Substitutions in an antibody Fv modelled against a bacterial VOC family protein

The target is a bacterial protein of the vicinal oxygen chelate (VOC) family, possibly a single domain of it. Its binding site comprises a helical surface, neighbouring strands and a loop.

Target sequence: MVTIGINAGPIFKFNEAISLMIPCKDQTEIDYYWEALTSDGGQESVCGWLKDKYGLSWQVCPENWAELNKRPGAFKKMMGMKKIIIADF

Starting Fv sequence: VH: QVQLKESGPGLVAPSQSLSITCTVSGFELSSHLFHWVRQPPGKGLEWLGIILKGGATNYDSALMSRLSISKDNSKSQVFLKMNSLQSTDTAMYYCASSSISGNRITVYWGQGTLVTVSA VL: DVLMTQTPLSLPVSLGDQASISCRSSQIYSDLILMSDLEWYLQKPGQSPKLLIYKASTRQSGVPDRFSGSGSGTDFTLKISGVEAEDLGVYYCFQHSIISNTFGGGTQLEIK

In silico complex, binder last:
Amino acid sequence: MVTIGINAGPIFKFNEAISLMIPCKDQTEIDYYWEALTSDGGQESVCGWLKDKYGLSWQVCPENWAELNKRPGAFKKMMGMKKIIIADF
Amino acid sequence: QVQLKESGPGLVAPSQSLSITCTVSGFELSSHLFHWVRQPPGKGLEWLGIILKGGATNYDSALMSRLSISKDNSKSQVFLKMNSLQSTDTAMYYCASSSISGNRITVYWGQGTLVTVSA
Amino acid sequence: DVLMTQTPLSLPVSLGDQASISCRSSQIYSDLILMSDLEWYLQKPGQSPKLLIYKASTRQSGVPDRFSGSGSGTDFTLKISGVEAEDLGVYYCFQHSIISNTFGGGTQLEIK
Repeated sequence: MVTIGINAGPIFKFNEAISLMIPCKDQTEIDYYWEALTSDGGQESVCGWLKDKYGLSWQVCPENWAELNKRPGAFKKMMGMKKIIIADF
Repeated sequence: QVQLKESGPGLVAPSQSLSITCTVSGFELSSHLFHWVRQPPGKGLEWLGIILKGGATNYDSALMSRLSISKDNSKSQVFLKMNSLQSTDTAMYYCASSSISGNRITVYWGQGTLVTVSA
Repeated sequence: DVLMTQTPLSLPVSLGDQASISCRSSQIYSDLILMSDLEWYLQKPGQSPKLLIYKASTRQSGVPDRFSGSGSGTDFTLKISGVEAEDLGVYYCFQHSIISNTFGGGTQLEIK
């Protein structure tokens, strides 16, 4: 698959309908990608979402989310987070 | 005026741990990210890991189980720790900083410190 | 993992020659998605590496215009027009992105 990027200026913008997902094995990886993508013009969002400096949306999430989501109140806890903190589940 | 200077143990026995300190002057640690890089004698550069401005870290996948990078902003120091040393870990060890401001990139390298792993 | 294959390993030149050094990545890079940067460094004997080129083609401040970088995707080239004695040493390409950080194996530029 070949991806071709086009710099079209303000005519086209990214939105949250398209995002890239990064499944992380532990908190170290979550912290790294979160900082790497939000630095230098990116924006934090909720539930592990962020926008990078180009406006592209990302989801930085635990690879074991399916397991974490079985715990009582897990989804509500995640809705209260920006960067996901595994230990808070 | 900017200086990065690595300070390490010189000679280390196999199976022991390596600790290297990169002492920084001329700028605040929180404004730069840092790489650790090594170079075995007569060989090329090998990337070891990175610590971002906020302290998040990432490592070479083959070495990550033995590496730890940290920093102390108040002391202007960046640290590398490597466990379970082998003779193949003999190398010159460098810290390098990077920052982007506007259209310009700023990159500084320390002079390196030689670590020899020998019985 | 990403591999950076650098050729040639050794490049003998005469002063005044043009030199060309190649760096090939095992994976395609996209500046817009992976925030990839391809850098070129020169390491002179007994010295730390110095940055020459970043973003594949942008010269660092203070680097002579006889150095030029080009390429995208998987294939990158550093050219030196009119090699001078101060240009001798080992050249490394370095790729870094949010997912990987890798040096090429190095190219020694030396006098014939």

All structures, and all judgements of whether binding rises, falls or holds, are computed rather than measured. Numbering is sequential along each chain. Binder residues are marked HC (heavy chain) or LC (light chain), and unmarked residues are the target's. Each mutant is built on and compared with the reference, the best design so far.

Initially, HC CDR-H2 lies against helix residues D31, Y32, E35 and A36. LC CDR-L1 meets D52 and Y54, and LC CDR-L3 meets L37 and W58.

In silico, the affinity of HC A56D/N58P with LC I33R declines sharply. No reliable pose emerges. HC A56 normally rests against D31, Y32 and E35, where aspartate may be repelled by the two acids. Proline could also distort CDR-H2, so the cause is unresolved.

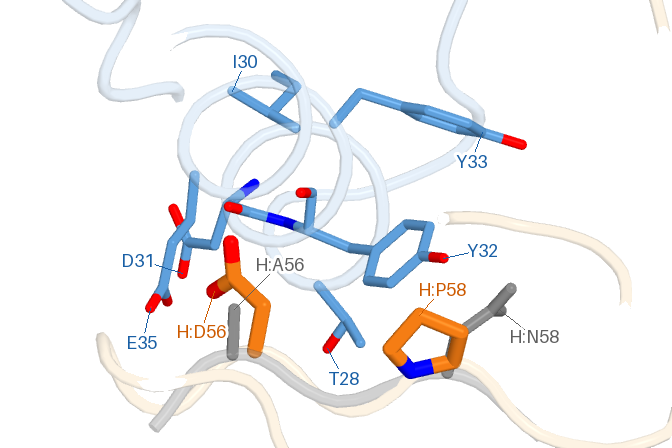
HC A56D/N58P overlaid on the reference pose near D31, Y32 and E35, with old side chains gray, new ones orange and target residues blue. Dashes in these pictures mark polar contacts in a single prediction; the description keeps to bonds found in a majority of the models.

HC I50M with LC I98Y looks like a step backward in the model. HC position 50 only grazes Y32 either way. LC Y98 gains a backbone hydrogen bond to Y32 and contact with A36, but gives up isoleucine's hydrophobic packing on L37 and W58, perhaps a poor trade. LC M35 also leaves D52.

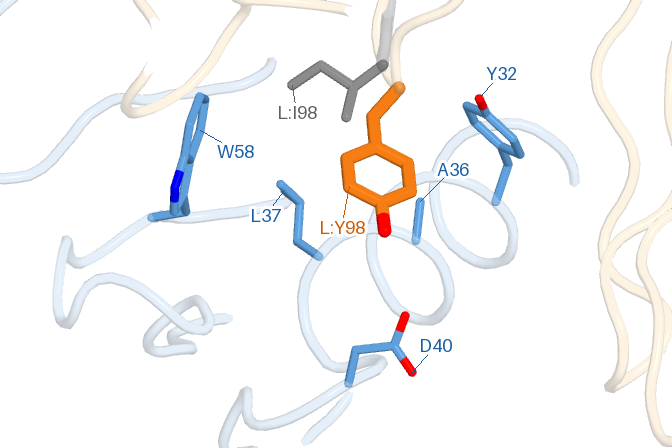
LC I98Y with Y32, A36, L37 and W58.

It seems that HC L52S/G55A is strongly unfavorable to predicted binding. The complex cannot be modelled with confidence. Serine is probably too small and polar to replace leucine against Y32, E35 and A36, and alanine may strain the glycine turn.

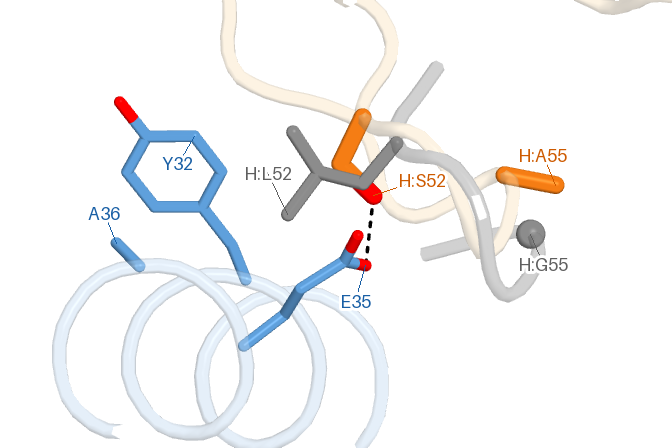
HC L52S/G55A near Y32, E35 and A36.

The modelled interface after HC S98R with LC L32S is plausibly as stable as before. Neither residue at HC position 98, in CDR-H3, steadily reaches the target. LC S32 keeps little of leucine's contact with Y54, suggesting that this packing is dispensable here. LC I98 exchanges W58 for A36.

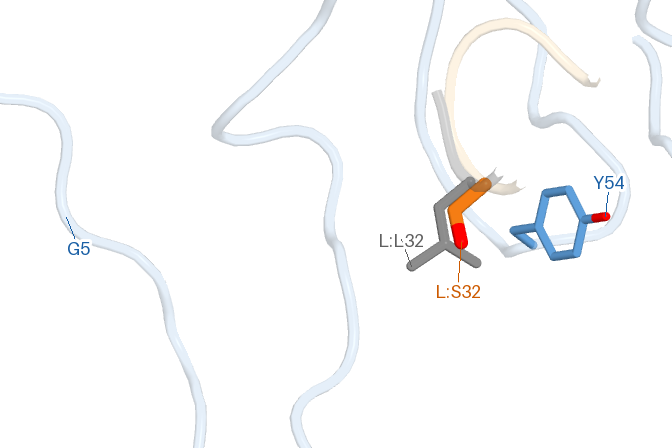
LC L32S near G5 and Y54.

When HC K53H/G54R and LC D31V are introduced, predicted binding is weakened. Both HC positions keep their backbone hydrogen bonds to E35, and the arginine adds packing on E35 and a hydrogen bond to T38. LC V31 meets L20, where aspartate brushed Y54. The pose shifts, however, moving LC M35 from D52 to W58, and the added contacts evidently do not compensate.

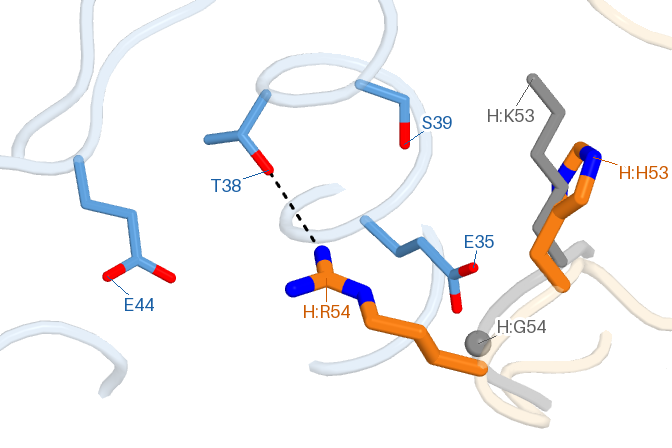
HC K53H/G54R near E35 and T38.

The computed affinity of HC T57L is on par with the reference. Leucine, like threonine, only skims T28 and Y32, consistent with a peripheral position. LC M35 loses Y54 at no apparent cost.

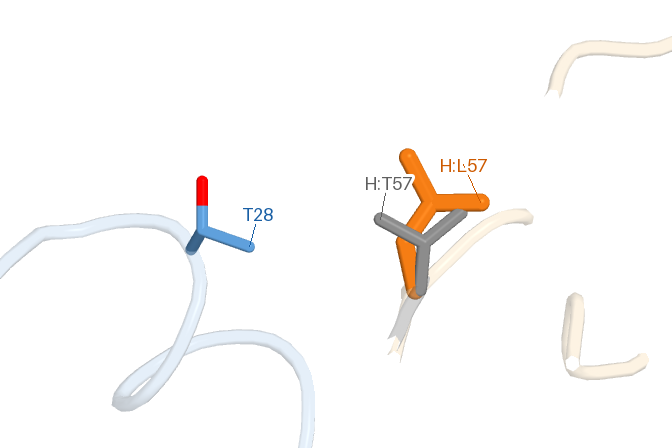
HC T57L beside T28.

LC I99F looks like an improvement in the model and becomes the reference. Isoleucine has no steady contact at this CDR-L3 position, whereas phenylalanine reaches I22, Y33 and W58, a hydrophobic patch well suited to an aromatic ring. This gain apparently outweighs the losses as the pose shifts: LC M35 leaves D52 and Y54, and LC I98 trades W58 for A36.

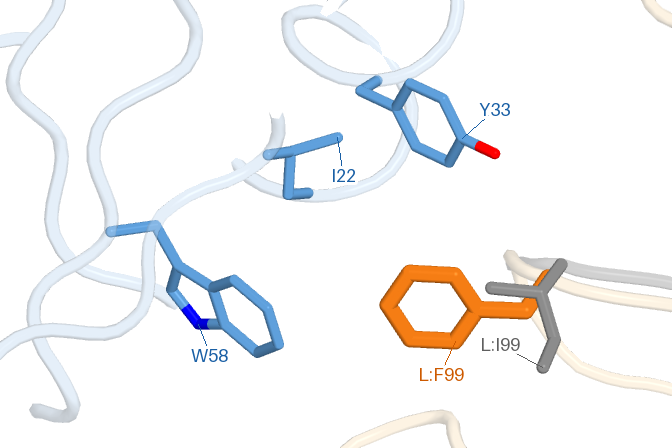
LC I99F with I22, Y33 and W58.

HC L52I/G55S/A56F appears strongly unfavorable to predicted binding. No dependable pose is found. Phenylalanine may crowd the helix where alanine sat against D31, Y32 and E35, but the branched isoleucine or the loss of glycine could also contribute.

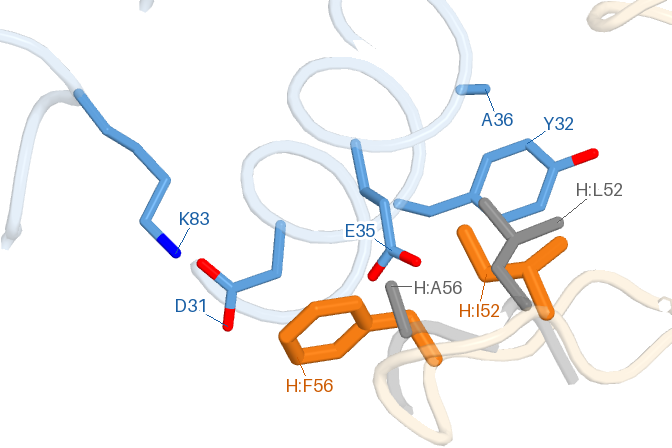
HC L52I/A56F near D31, Y32, E35 and A36.

The modelled interface after HC L52I/G55N with LC I33F is much less stable. HC I52 keeps leucine's partners, and HC N55 grazes E35 as glycine did, while LC position 33 switches from Y54 to I4. Losing Y54 or straining the CDR-H2 turn might be responsible, but the contacts hardly explain so large a drop.

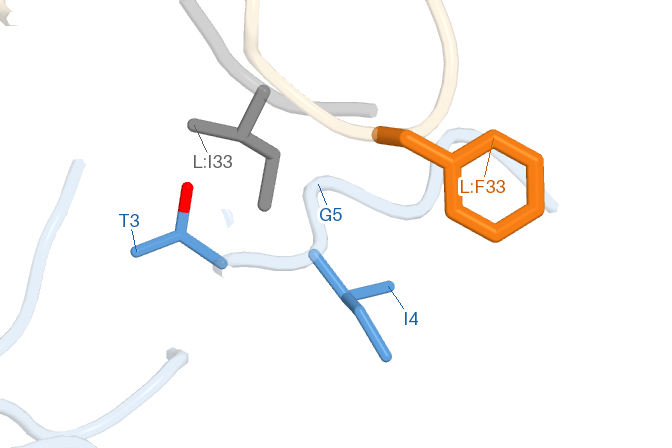
LC I33F near T3, I4 and G5, with the reference binder overlaid on the new pose.

When HC N58K and LC M35K are introduced, predicted binding is improved, and both are carried forward. HC K58 retains packing on Y32 and adds a hydrogen bond to Y33. LC K35 replaces a disengaged methionine, lies against D52 and Y54, and forms a salt bridge with D52. Nearby, LC L32 gains Y54 and LC I33 gains L20. Lysine's long stem and charged tip suit both sites, although the two contributions cannot be separated.

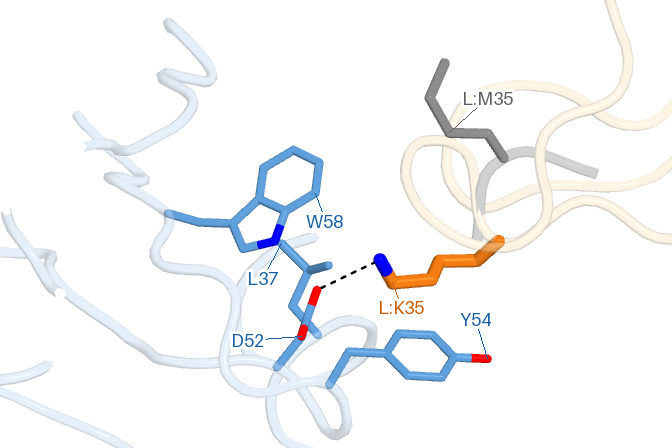
LC M35K near L37, D52, Y54 and W58.

In silico, HC T57I with LC Y29L/S36A improves affinity, and this mutant becomes the reference. HC I57 still only skims T28 and Y32, and neither LC position steadily touches the target before or after. The contacts do not explain the gain.

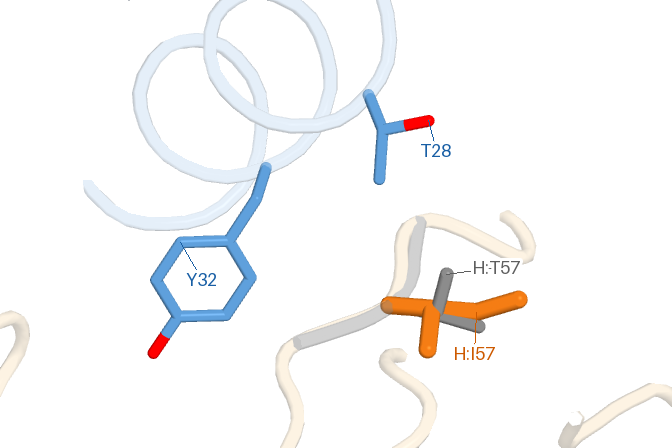
HC T57I beside T28 and Y32.

HC A56K with LC I98V/F99Y looks like a large step backward in the model. No convincing pose remains. Lysine may fit poorly against the helix despite the nearby acids, valine shortens the reach toward L37 and W58, and tyrosine brings a hydroxyl to the hydrophobic patch. Any of these could matter.

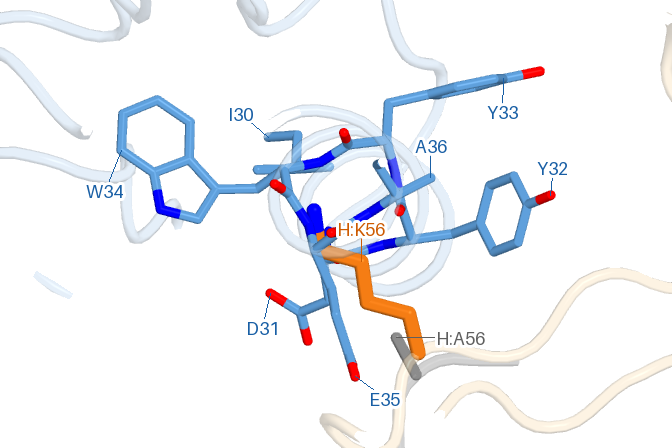
HC A56K overlaid on the reference pose near D31, Y32, E35 and A36.

It seems that LC D31W alone is strongly unfavorable to predicted binding. In the reference, this aspartate hydrogen-bonds to Y54 and packs against it, while tryptophan finds no steady partner. The pose shifts, and LC L32, LC I33 and LC K35 lose packing on Y54, L20 and D52, respectively. The small polar residue therefore probably helps seat CDR-L1.

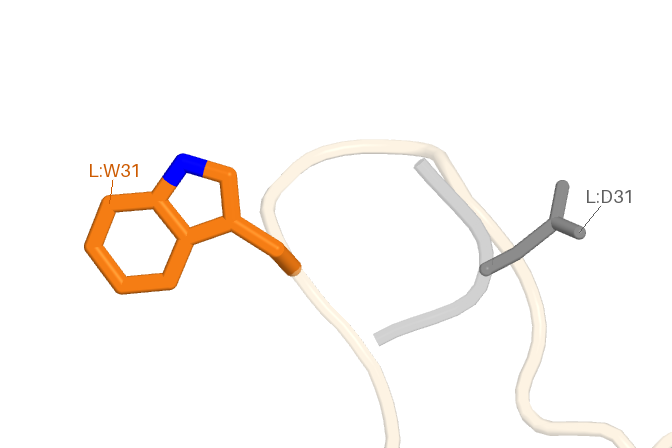
LC D31W, with the reference binder overlaid on the new pose and no target residue close enough to draw.

The interface after HC K58Y is predicted to be far less stable. The complex no longer settles into a credible pose. Lysine lies along Y32 and hydrogen-bonds to Y33, and a rigid ring probably cannot fit a space that accepts lysine or asparagine.

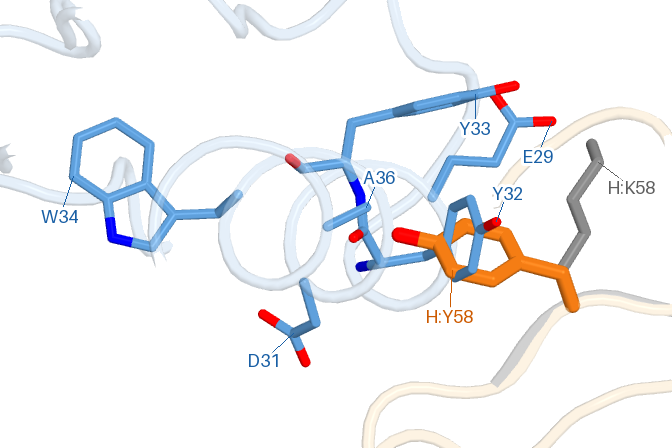
HC K58Y overlaid on the reference pose near Y32 and Y33.

When HC I57F/K58F and LC D31W are introduced, predicted binding is greatly weakened. No pose can be trusted. The substitutions replace the residues that hydrogen-bond to Y33 and Y54. LC D31W is already damaging alone, so the effect of either phenylalanine is unknown.

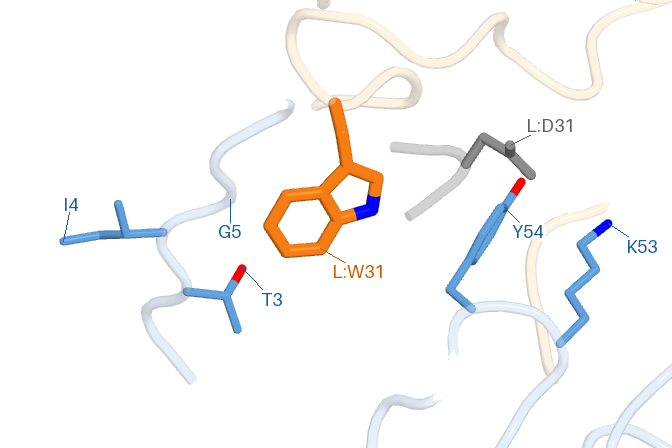
LC D31W overlaid on the reference pose near I4, K53 and Y54.

The computed affinity of HC A56M with LC S97D/I98M declines sharply. HC M56 preserves alanine's contacts, and HC I50 gains Y32. LC M98 keeps L37 and W58 but loses the backbone hydrogen bond to Y32, and LC D97 loses serine's light touch on Y32. LC F99 also loses W58, and LC D31 its packing on Y54. A loosened LC grip is a plausible cause, though no single substitution can be blamed.

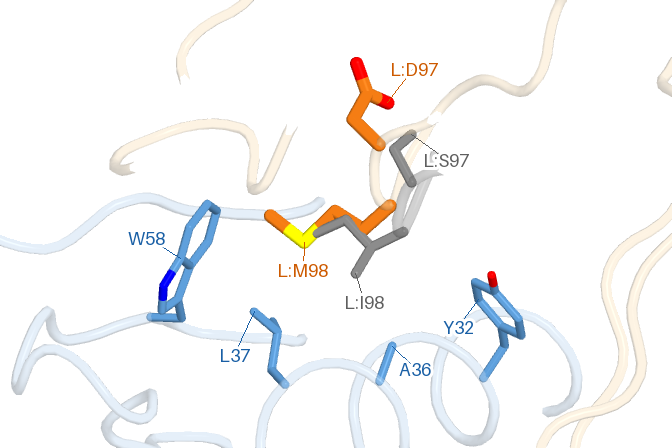
LC S97D/I98M near Y32, A36, L37 and W58.

The best design overall carries HC T57I/N58K and LC Y29L/M35K/S36A/I99F. It has a confidently modelled interface and is predicted to bind far better than the starting Fv.

Final Fv sequence: VH: QVQLKESGPGLVAPSQSLSITCTVSGFELSSHLFHWVRQPPGKGLEWLGIILKGGAIKYDSALMSRLSISKDNSKSQVFLKMNSLQSTDTAMYYCASSSISGNRITVYWGQGTLVTVSA VL: DVLMTQTPLSLPVSLGDQASISCRSSQILSDLILKADLEWYLQKPGQSPKLLIYKASTRQSGVPDRFSGSGSGTDFTLKISGVEAEDLGVYYCFQHSIFSNTFGGGTQLEIK

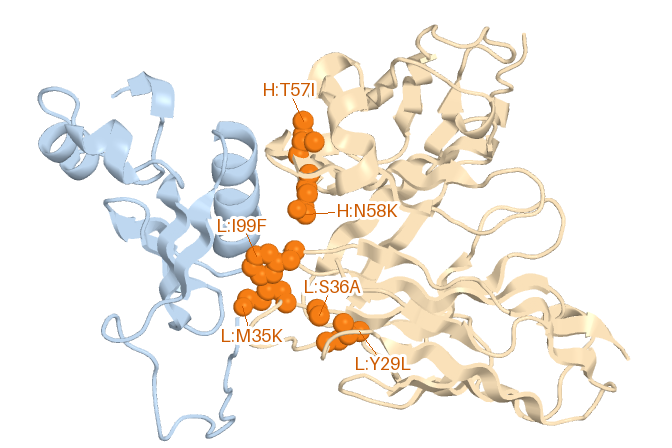
The final complex, with the target pale blue, the binder pale orange and side chains that differ from the start as orange spheres.

The predictions favor a binder that holds three parts of this target. On the helix, they favor leucine at HC 52, alanine at HC 56 and a flexible hydrogen-bond donor, lysine, at HC 58, while the backbone of HC 53, 54 and 56 bonds to E35. On the hydrophobic patch, they favor phenylalanine at LC 99 against I22, Y33 and W58, with isoleucine at LC 98 against L37 and W58. Around D52 and Y54, they favor lysine at LC 35 for the salt bridge and aspartate at LC 31 for the hydrogen bond.

The predictions most clearly disfavor tyrosine at HC 58 and tryptophan at LC 31, each tested alone. Every mutant that replaces HC L52, HC G55, HC A56 or LC I98 also fares worse in the model, but always alongside other substitutions, so keeping those residues is a more tentative recommendation.